# Editing a minibinder against an ADF-H domain

The target was a eukaryotic protein containing an ADF-H (actin-depolymerizing factor homology) domain.

Target sequence: MSSGVLCADECLKEFEEMKIRNAYQYIVFKITDDKKSIVIDVKGEPGASFEDFTSKLPDGGCRYAVLDVEINTKSGATTNKLIFIAWSDDNASVKPKMLYASSKDALKKTLSGINEEYQATDRGDLDLAEIKKKAGSV

The starting binder was a helical miniprotein of 69 residues.

Starting sequence: SNRRRKIEYIVRLFPIYLREVSARLIAAGRLTEAMVRRFRKKMLPIIKRFRKTGNFQEIMAFMDEFESQ

Predicted starting complex, target first:
């Protein structure tokens, strides 16, 4: 599915810093008001809390994000995984909901190496334990 | 399929979008019921093509035109 919305060059650049150099705990992306581009909204410093992350997702709005989560493997070790998060508040207007749904694949293609996606539609869905399970945690 | 589910999500939302924007524009004196009927007719082939292609650009252009009334 496509909408013609294009990722700004900064999206790949900053995602690579996050993936390769562990530069950010999360990156939040938005579609610009002119509906032509996906851009970075905000970045979280290493060690930023989950609550810091969820505070960047607007009530009544839509965003995309990538989040670094620590998961537990079956061997008892821990590892870090990147997970794609689609925030689409049920209370958001219908037009942004449709625009974000149709543009998601363009961003996911840019954010290589992320295999799992978590869809959240209300604050109850913003649950770290459930997000970790989606990312592969036991 | 996952692609089909994403397309149907948008198709289900579009009538809701149209109803909400129509009501706002009619209340503001910017749209008549006859104009709404014309836009609904225009919408049908656009939705049909969207179901086939998954390309949202025509829907986006429709929304821009409709809201500019």
């Amino acid at each position: 599915m496509s909408s013609g919305v294009l990722c700004a060059d900064e999206c790949l650049k900053e995602f690579e810093e996050m993936k390769i150099r562990n530069a950010y705990q999360y990156i939040v992306f938005k579609i610009t008001d002119d509906k032509k581009s996906i851009v970075i909204d905000v970045k979280g410093e290493p060690g930023a809390s989950f609550e810091d992350f969820t505070s960047k997702l607007p009530d009544g709005g839509c965003r995309y994000a990538v989040l670094d989560v620590e998961i537990n493997t079956k061997s008892g070790a821990t590892t870090n995984k990147l997970i794609f998060i689609a925030w689409s508040d049920d209370n958001a207007s219908v037009k942004p909901k449709m625009l974000y749904a149709s543009s998601k694949d363009a961003l996911k293609k840019t954010l290589s190496g992320i295999n799992e996606e978590y869809q959240a539609t209300d604050r109850g869905d913003l649950d770290l334990a459930e997000i970790k399970k989606k990312a592969g945690s036991v | 399929s996952n692609r089909r589910r994403k397309i149907e999500y948008i198709v289900r939302l579009f009538p809701i979008y149209l109803r909400e924007v129509s009501a706002r524009l009619i209340a503001a004196g910017r749209l008549t019921e006859a104009m709404v009927r014309r836009f609904r007719k225009k919408m049908l082939p656009i939705i049909k093509r969207f179901r086939k292609t998954g390309n949202f650009q025509e829907i986006m252009a429709f929304m821009d035109e409709f809201e500019s009334q």

The site centered on a helical stretch of the target bearing Val94, Lys95, Met98, Leu99, Ala101 and Ser102, together with its N-terminal loop, Met1 to Gly4. The binder faced it mainly with helices 1 and 3. All structures and outcomes here were computed, with each verdict resting on a predicted interface score and none on an experiment.

Each design was made from, and compared with, the best one so far, called the parent.

## Design 1: L13V

L13V scored below the parent. The binder's Leu13, in helix 1, had rested on the target's Val94 and Met98, and valine still reached both. However, the binder's Tyr9 lost the target's Ala101, and its Ile10 lost Ala101 and Ser102. The shorter, β-branched side chain may have changed how the helix was seated. Leucine stayed.

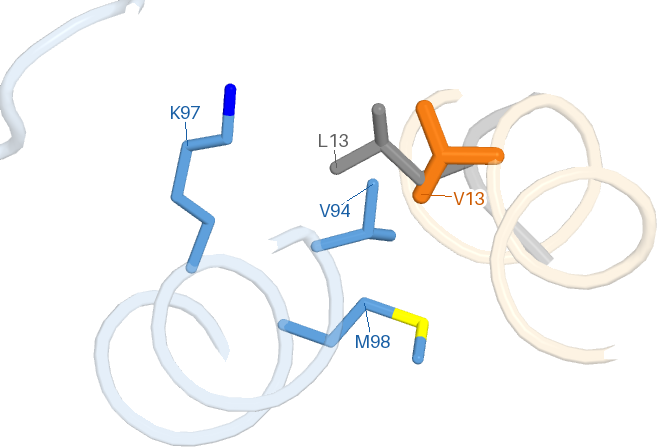
L13V beside the target's Val94, Lys97 and Met98, with the old side chain gray, the new one orange and target residues blue. Here and below, any dashes link polar atoms that lie close in one sampled model; the description keeps to bonds found in a majority of the models.

## Design 2: R3Y/Q57L

With R3Y/Q57L, the binder was predicted to bind more tightly. Its Arg3, in helix 1, had no steady partner, whereas tyrosine lay against the target's Met1, as the binder's Ile7 now did too. In helix 3, Gln57 had touched the target's Ser3 and Gly4, and leucine kept only Ser3. Better nonpolar cover for Met1 was a plausible reason, though neither edit was tested alone. This became the parent.

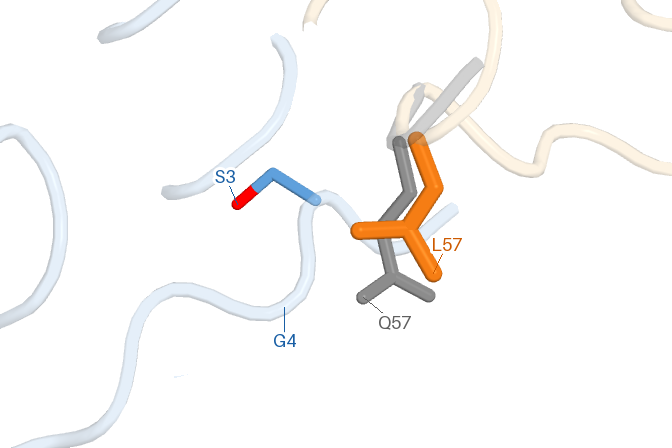
Q57L with the target's Ser3 and Gly4.

## Design 3: I16Q

I16Q was inferior by the score. The binder's Ile16, in helix 1, had only grazed the target's Val94. Glutamine made steadier contact with it, and the binder's Asp64 gained a salt bridge to the target's Lys95. The contacts did not explain the decline, although a polar amide may have been a poor neighbor for valine. The edit was dropped.

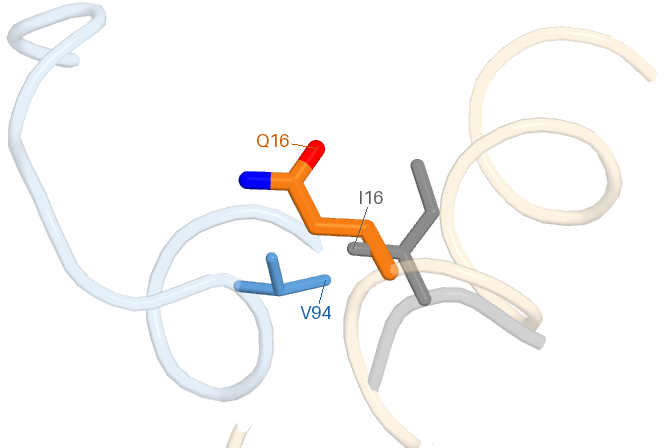
I16Q next to the target's Val94.

## Design 4: I10W/F50I/L57T

I10W/F50I/L57T scored far below the parent. The binder's Ile10 had nestled among the target's Met1, Met98, Ala101 and Ser102. Tryptophan gave up Met1 and Ser102 and reached Lys97 instead. Replacing Phe50 in helix 2 removed another contact with the target's Met1, while the binder's Thr57 hydrogen-bonded to the backbone of the target's Ser3.

Neighbors shifted too, with the binder's Leu13 losing the target's Met98 and its Tyr9 losing Ala101. An oversized ring could have disturbed the packing, but blame could not be divided among the edits, and none was kept.

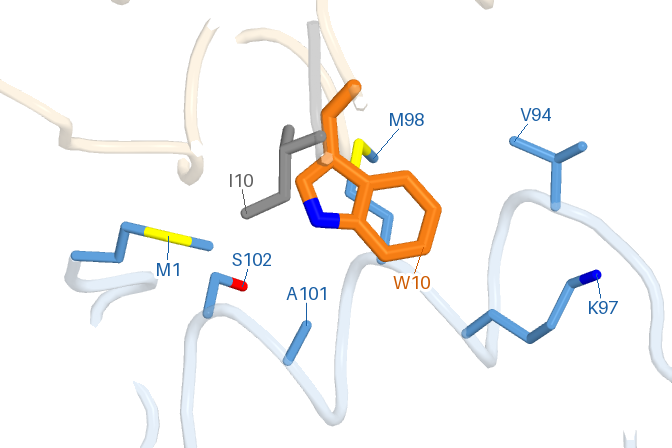
I10W amid the target's Met1, Val94, Lys97, Met98, Ala101 and Ser102.

## Design 5: G54L/F56T

Predicted binding was much weaker with G54L/F56T. The binder's loop residue 54 kept its backbone hydrogen bond to the target's Ser2. Phe56, in helix 3, had spanned the target's Ser3, Met98, Leu99 and Ser102. Threonine retained only Ser102 of these, while adding hydrogen bonds to Ser2 and Ser102. Polar bonds probably could not replace a buried aromatic ring, though the loss of a flexible glycine might also have mattered. The parent stood.

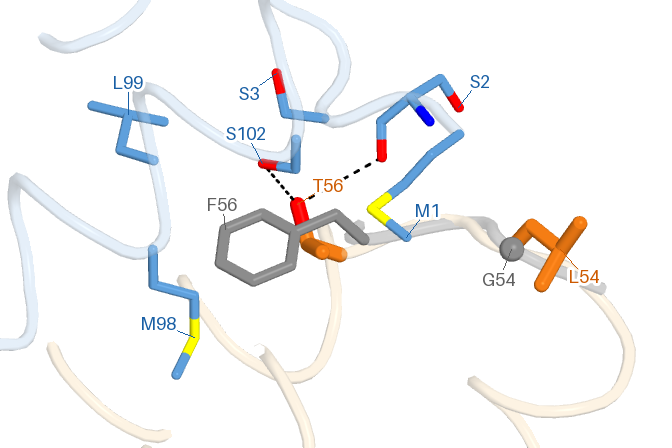
F56T and G54L near the target's Met1, Ser2, Ser3, Met98, Leu99 and Ser102.

## Design 6: Y9H/F14N/E20M

Y9H/F14N/E20M was far inferior by the score. In the parent's helix 1, Tyr9 had lain on the target's Ala101, Phe14 had covered Met98, and Glu20 had brushed Val94. The variant could not be placed reliably on the target, so its contacts were unknown. Making two packing residues smaller and more polar was a possible cause. All three edits were discarded.

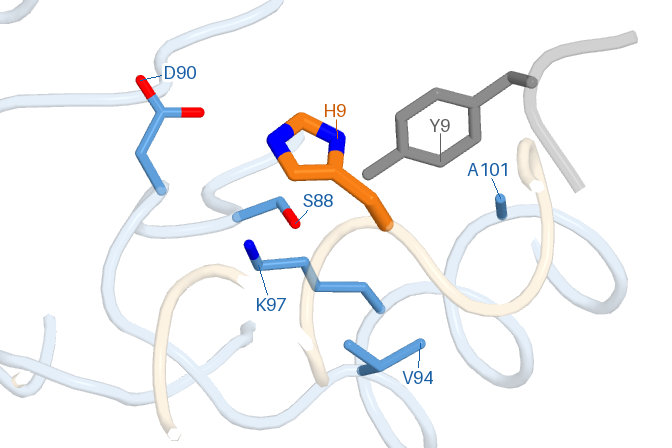
Y9H laid onto the parent's pose, with the target's Ser88, Asp90, Val94, Lys97 and Ala101.

## Design 7: Y9F

Y9F on its own scored far below the parent. The binder's ring still sat on the target's Ala101, and the only chemical difference was the missing hydroxyl. That group evidently mattered to the prediction, but the contacts did not show why. Tyrosine was retained.

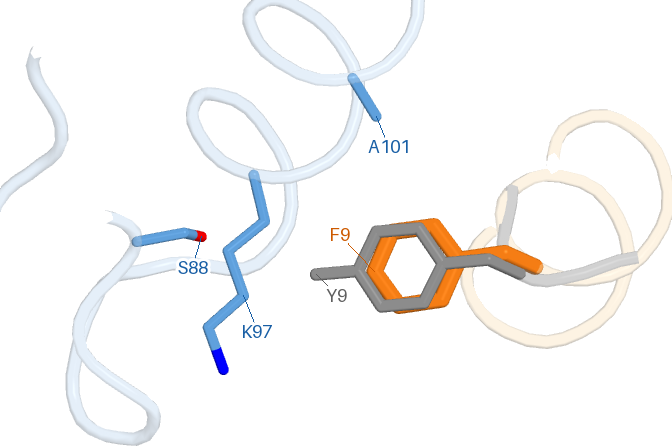
Y9F with the target's Ser88, Lys97 and Ala101.

## Design 8: K6E

K6E was superior by the score. The binder's Lys6, in helix 1, had touched the target's Met1 and paired with Asp105, but in the starting model it also lay near the positive Lys104. Glutamate kept Met1 and formed a salt bridge with Lys104, despite approaching the target's negative Glu117. The binder's Tyr3 took over Asp105 with packing and a hydrogen bond. Removing a positive charge near Lys104 may have helped, and this design became the parent.

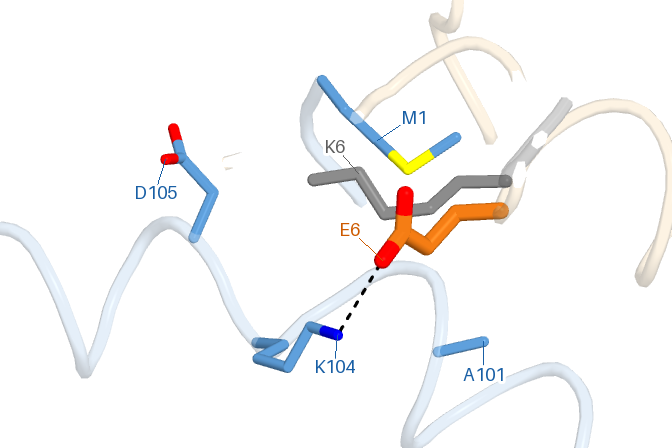
K6E among the target's Met1, Ala101, Lys104 and Asp105.

## Design 9: F14Y/G54I

F14Y/G54I scored about level with the parent. The binder's Tyr14 covered the target's Met98 as phenylalanine had. Its Ile54 kept the backbone bond to the target's Ser2 and added packing on Met1, whose backbone also hydrogen-bonded to the binder's Tyr3. These additions brought no net gain and the edits were left behind. Still, glycine appeared dispensable at 54, which cast more suspicion on F56T in design 5.

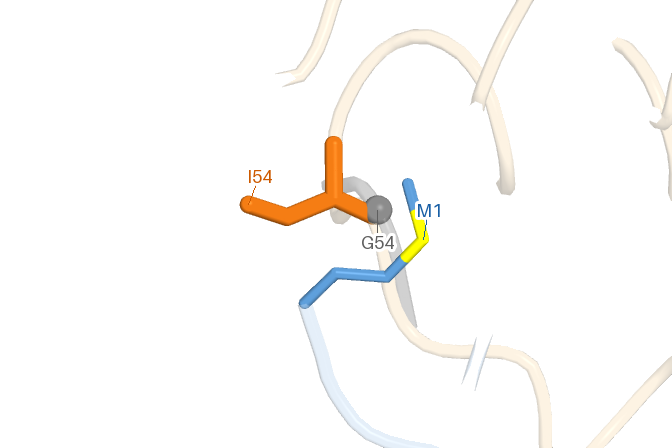
G54I beside the target's Met1.

## Design 10: E6Y

E6Y left predicted binding essentially unchanged. The binder's Tyr6 gave up the salt bridge to the target's Lys104, escaped Glu117, and packed on Met1, Ala101 and Ser102. Meanwhile the binder's Tyr3 lost the target's Met1 and Asp105. Since a neutral ring did as well as glutamate, the earlier gain may have owed more to removing lysine than to that particular salt bridge. Glu6 stayed.

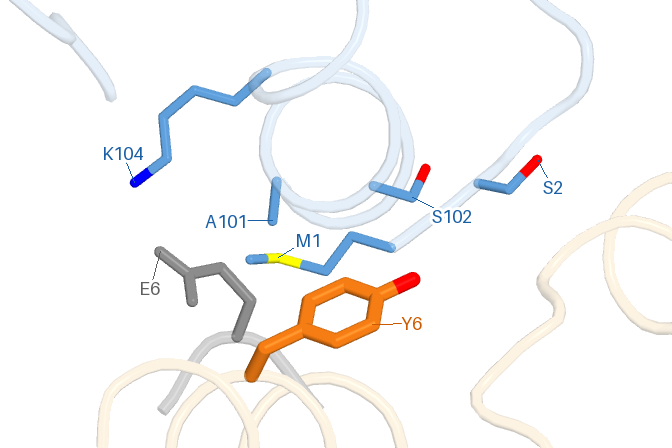
E6Y with the target's Met1, Ser2, Ala101, Ser102 and Lys104.

## Design 11: P15F

P15F scored above the parent. Neither residue at this helix 1 position had a steady contact with the target. Proline lacks the backbone NH that a helix uses for hydrogen bonding, so replacing it may have made the helix more regular. The binder's Leu13 gained the target's Lys97 and its Met63 gained Met98, while its Tyr3 lost Asp105 and its Glu6 lost Met1. The effect was presumably indirect, and Phe15 was carried forward.

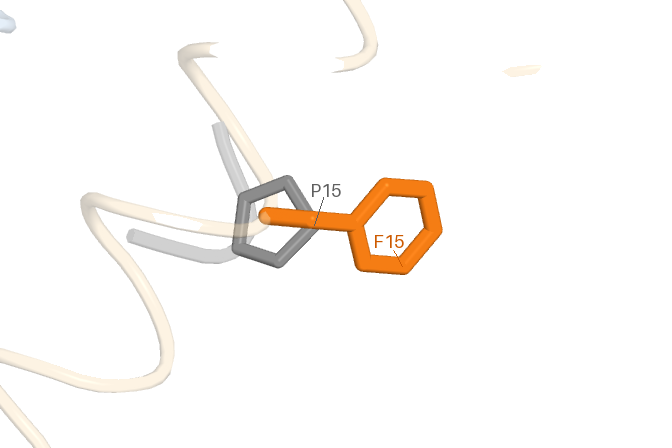
P15F, with no target residue close enough to be drawn.

## Design 12: E33R

The score hardly moved with E33R. The binder's residue 33, in helix 2, had no lasting contact with the target before or after, which probably explained why a charge reversal mattered so little. It was not adopted.

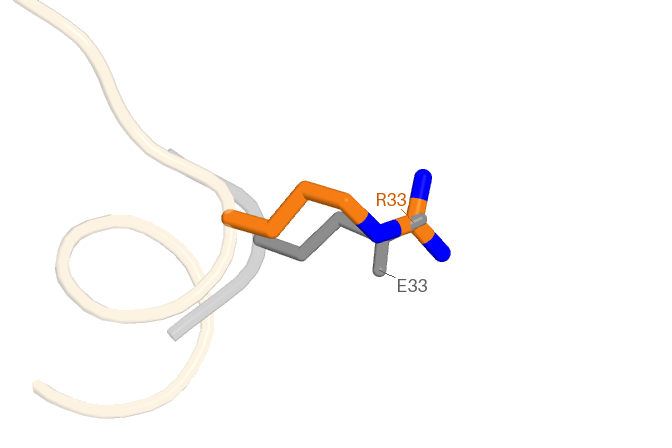
E33R, with no target residue near enough to show.

## Design 13: F14H/N55D/E67Q

F14H/N55D/E67Q was predicted to bind far more weakly. The edits replaced the binder's ring on the target's Met98, put a charge on a loop residue that had skimmed Ser2, and neutralized the helix 3 glutamate paired with Lys95. No trustworthy binding pose emerged. As in design 6, a more polar residue 14 was a suspect, but it was not isolated. The parent was unchanged.

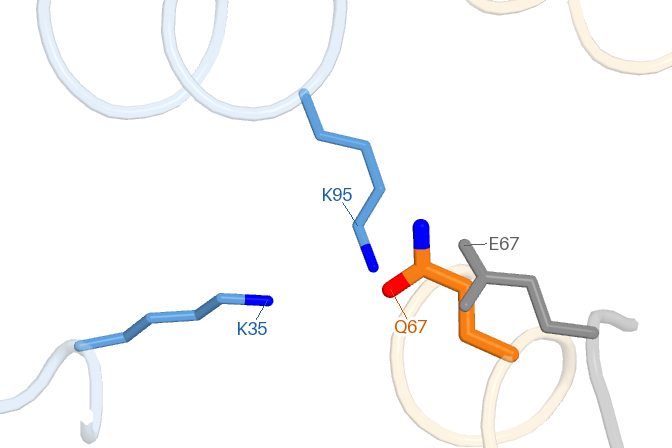
E67Q laid onto the parent's pose, with the target's Lys35 and Lys95.

## Design 14: M63Q

By the score, M63Q was on a par with the parent. The binder's Met63, in helix 3, had touched the target's Lys95 and Met98, and glutamine kept only Lys95. The binder's Tyr17 and Glu67 stopped packing on that lysine, while its Met60 gained the target's Ser3. A polar side chain seemed acceptable beside a charged neighbor, but Met63 remained in the parent.

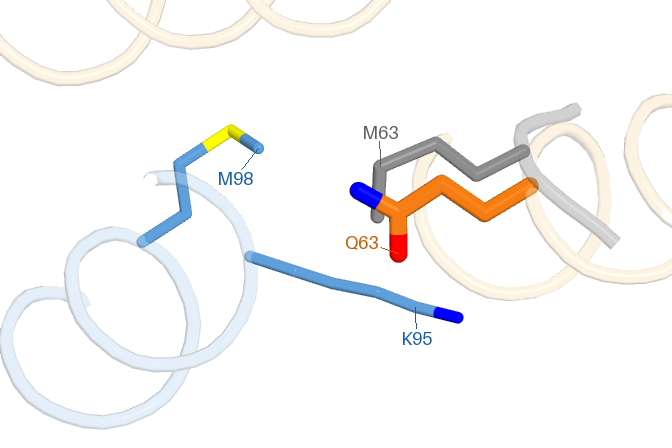
M63Q near the target's Lys95 and Met98.

## Design 15: I10L/E67K

The pair I10L/E67K scored below the parent. The binder's Leu10 touched the same target residues as isoleucine had. Its Lys67, however, lost both the packing and the salt bridge with the target's Lys95. The binder's Asp64 picked up a bridge to that lysine, while its Met63 lost it and its Tyr17 lost the target's Val94. The charge reversal looked the likelier cause, though leucine's different shape could have contributed. Both edits were dropped.

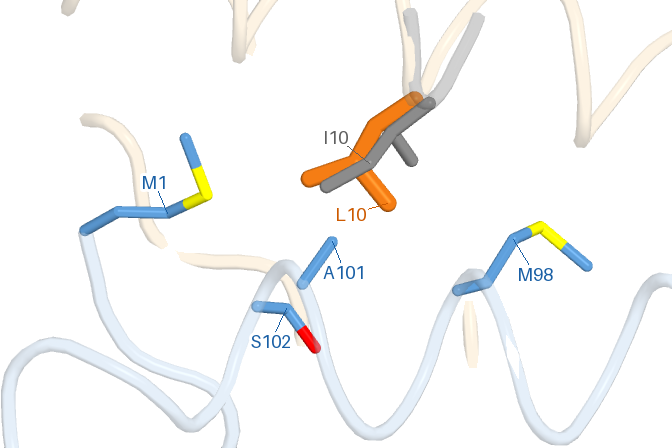
I10L among the target's Met1, Met98, Ala101 and Ser102.

## Design 16: Y3E/I10V

Y3E/I10V made little difference to the score. The binder's Glu3 scarcely reached the target's Met1, and its Val10 kept Met1 and Met98 but let go of Ala101 and Ser102. The binder's Phe56 gained contact with the target's Leu99. This suggested that a smaller aliphatic residue was tolerable at 10 and that Tyr3 was not essential in this background. Neither edit was kept.

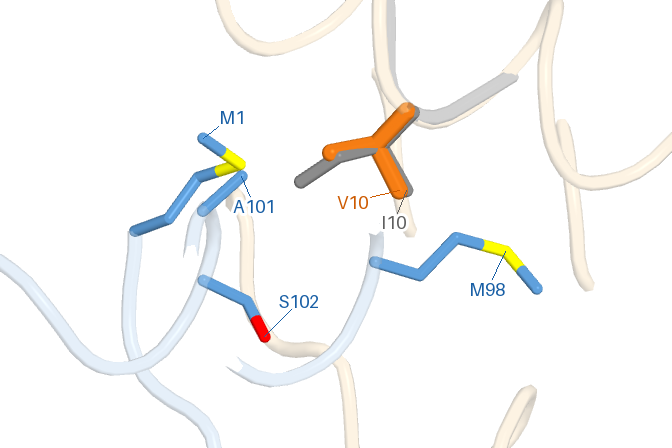
I10V with the target's Met1, Met98, Ala101 and Ser102.

## Design 17: F14M/L18F/M63Q

Tighter binding was predicted for F14M/L18F/M63Q. The binder's Met14 took phenylalanine's place on the target's Met98, and residue 18, also in helix 1, stayed clear of the target. Gln63 again kept only the target's Lys95. Because M63Q alone had been neutral, the gain probably involved one or both of the other edits. Flexible methionine may have fitted better, or Phe18 may have firmed up the binder's fold, but the contacts did not settle it. This became the parent.

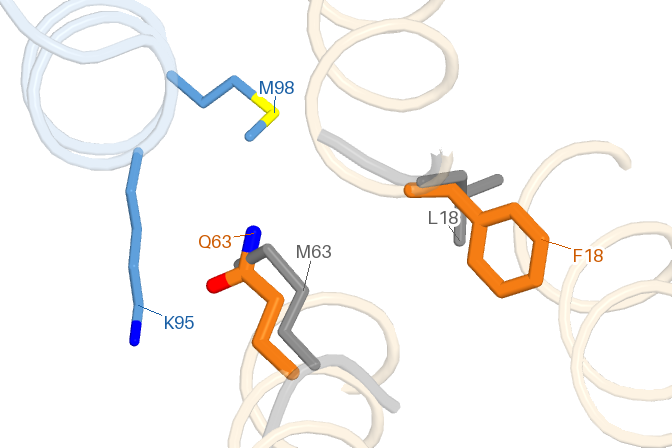
M63Q and L18F, with the target's Lys95 and Met98.

## Design 18: E20K

E20K roughly tied with the parent. The binder's Glu20 had just skirted the target's Val94, and lysine made no steady contact. Charge seemed unimportant at this edge of the interface, and glutamate stayed.

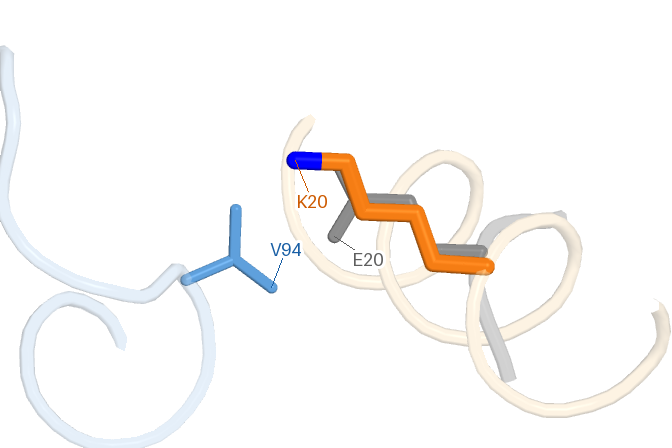
E20K and the target's Val94.

## The final design

Design 17 was the best overall, carrying R3Y/K6E/F14M/P15F/L18F/Q57L/M63Q. It scored far above the starting binder, and its interface was predicted with confidence.

Final sequence: SNYRREIEYIVRLMFIYFREVSARLIAAGRLTEAMVRRFRKKMLPIIKRFRKTGNFLEIMAFQDEFESQ

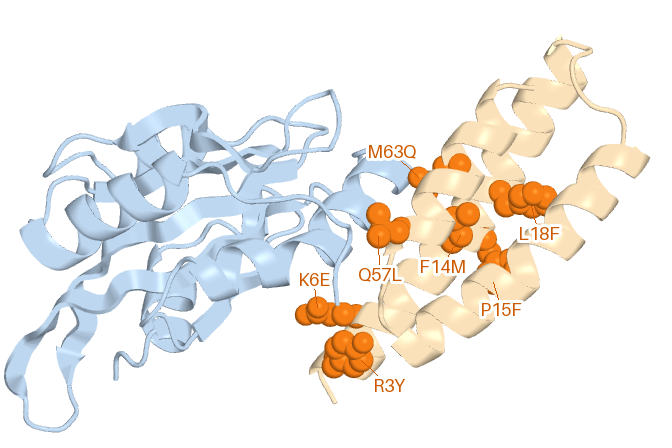
The whole final complex, with the target pale blue, the binder pale orange and the side chains that differ from the start as orange spheres.

## What the predictions favored

The predictions favored nonpolar cover for the target's Met1, Val94, Met98 and Leu99. On the binder, that meant a modest aliphatic residue at 10, leucine at 13, phenylalanine at 56 and methionine or an aromatic ring at 14. The binder's Ile16 and Tyr17 covered the target's Val94, its Met60 covered Leu99, and its Tyr3, Ile7 and Phe50 gathered around Met1. Several of these preferences rested on combined edits, and positions 7, 17 and 60 were never varied.

Among the binder's polar features, the predictions favored keeping the Tyr9 hydroxyl, using glutamate or tyrosine at 6 and, less certainly, keeping Glu67 opposite the target's Lys95. Backbone hydrogen bonds from binder residues 54 and 56 held the target's Ser2. Helix 1 did better with phenylalanine than proline at 15, while positions 20, 33 and 63 tolerated the changes tried.

The single edits to avoid were L13V, I16Q and especially Y9F. Tryptophan at 10, threonine at 56, asparagine or histidine at 14 and loss of the acid at 67 appeared only in combinations that scored lower, so they remained suspects. New hydrogen bonds or salt bridges did not by themselves ensure tighter predicted binding.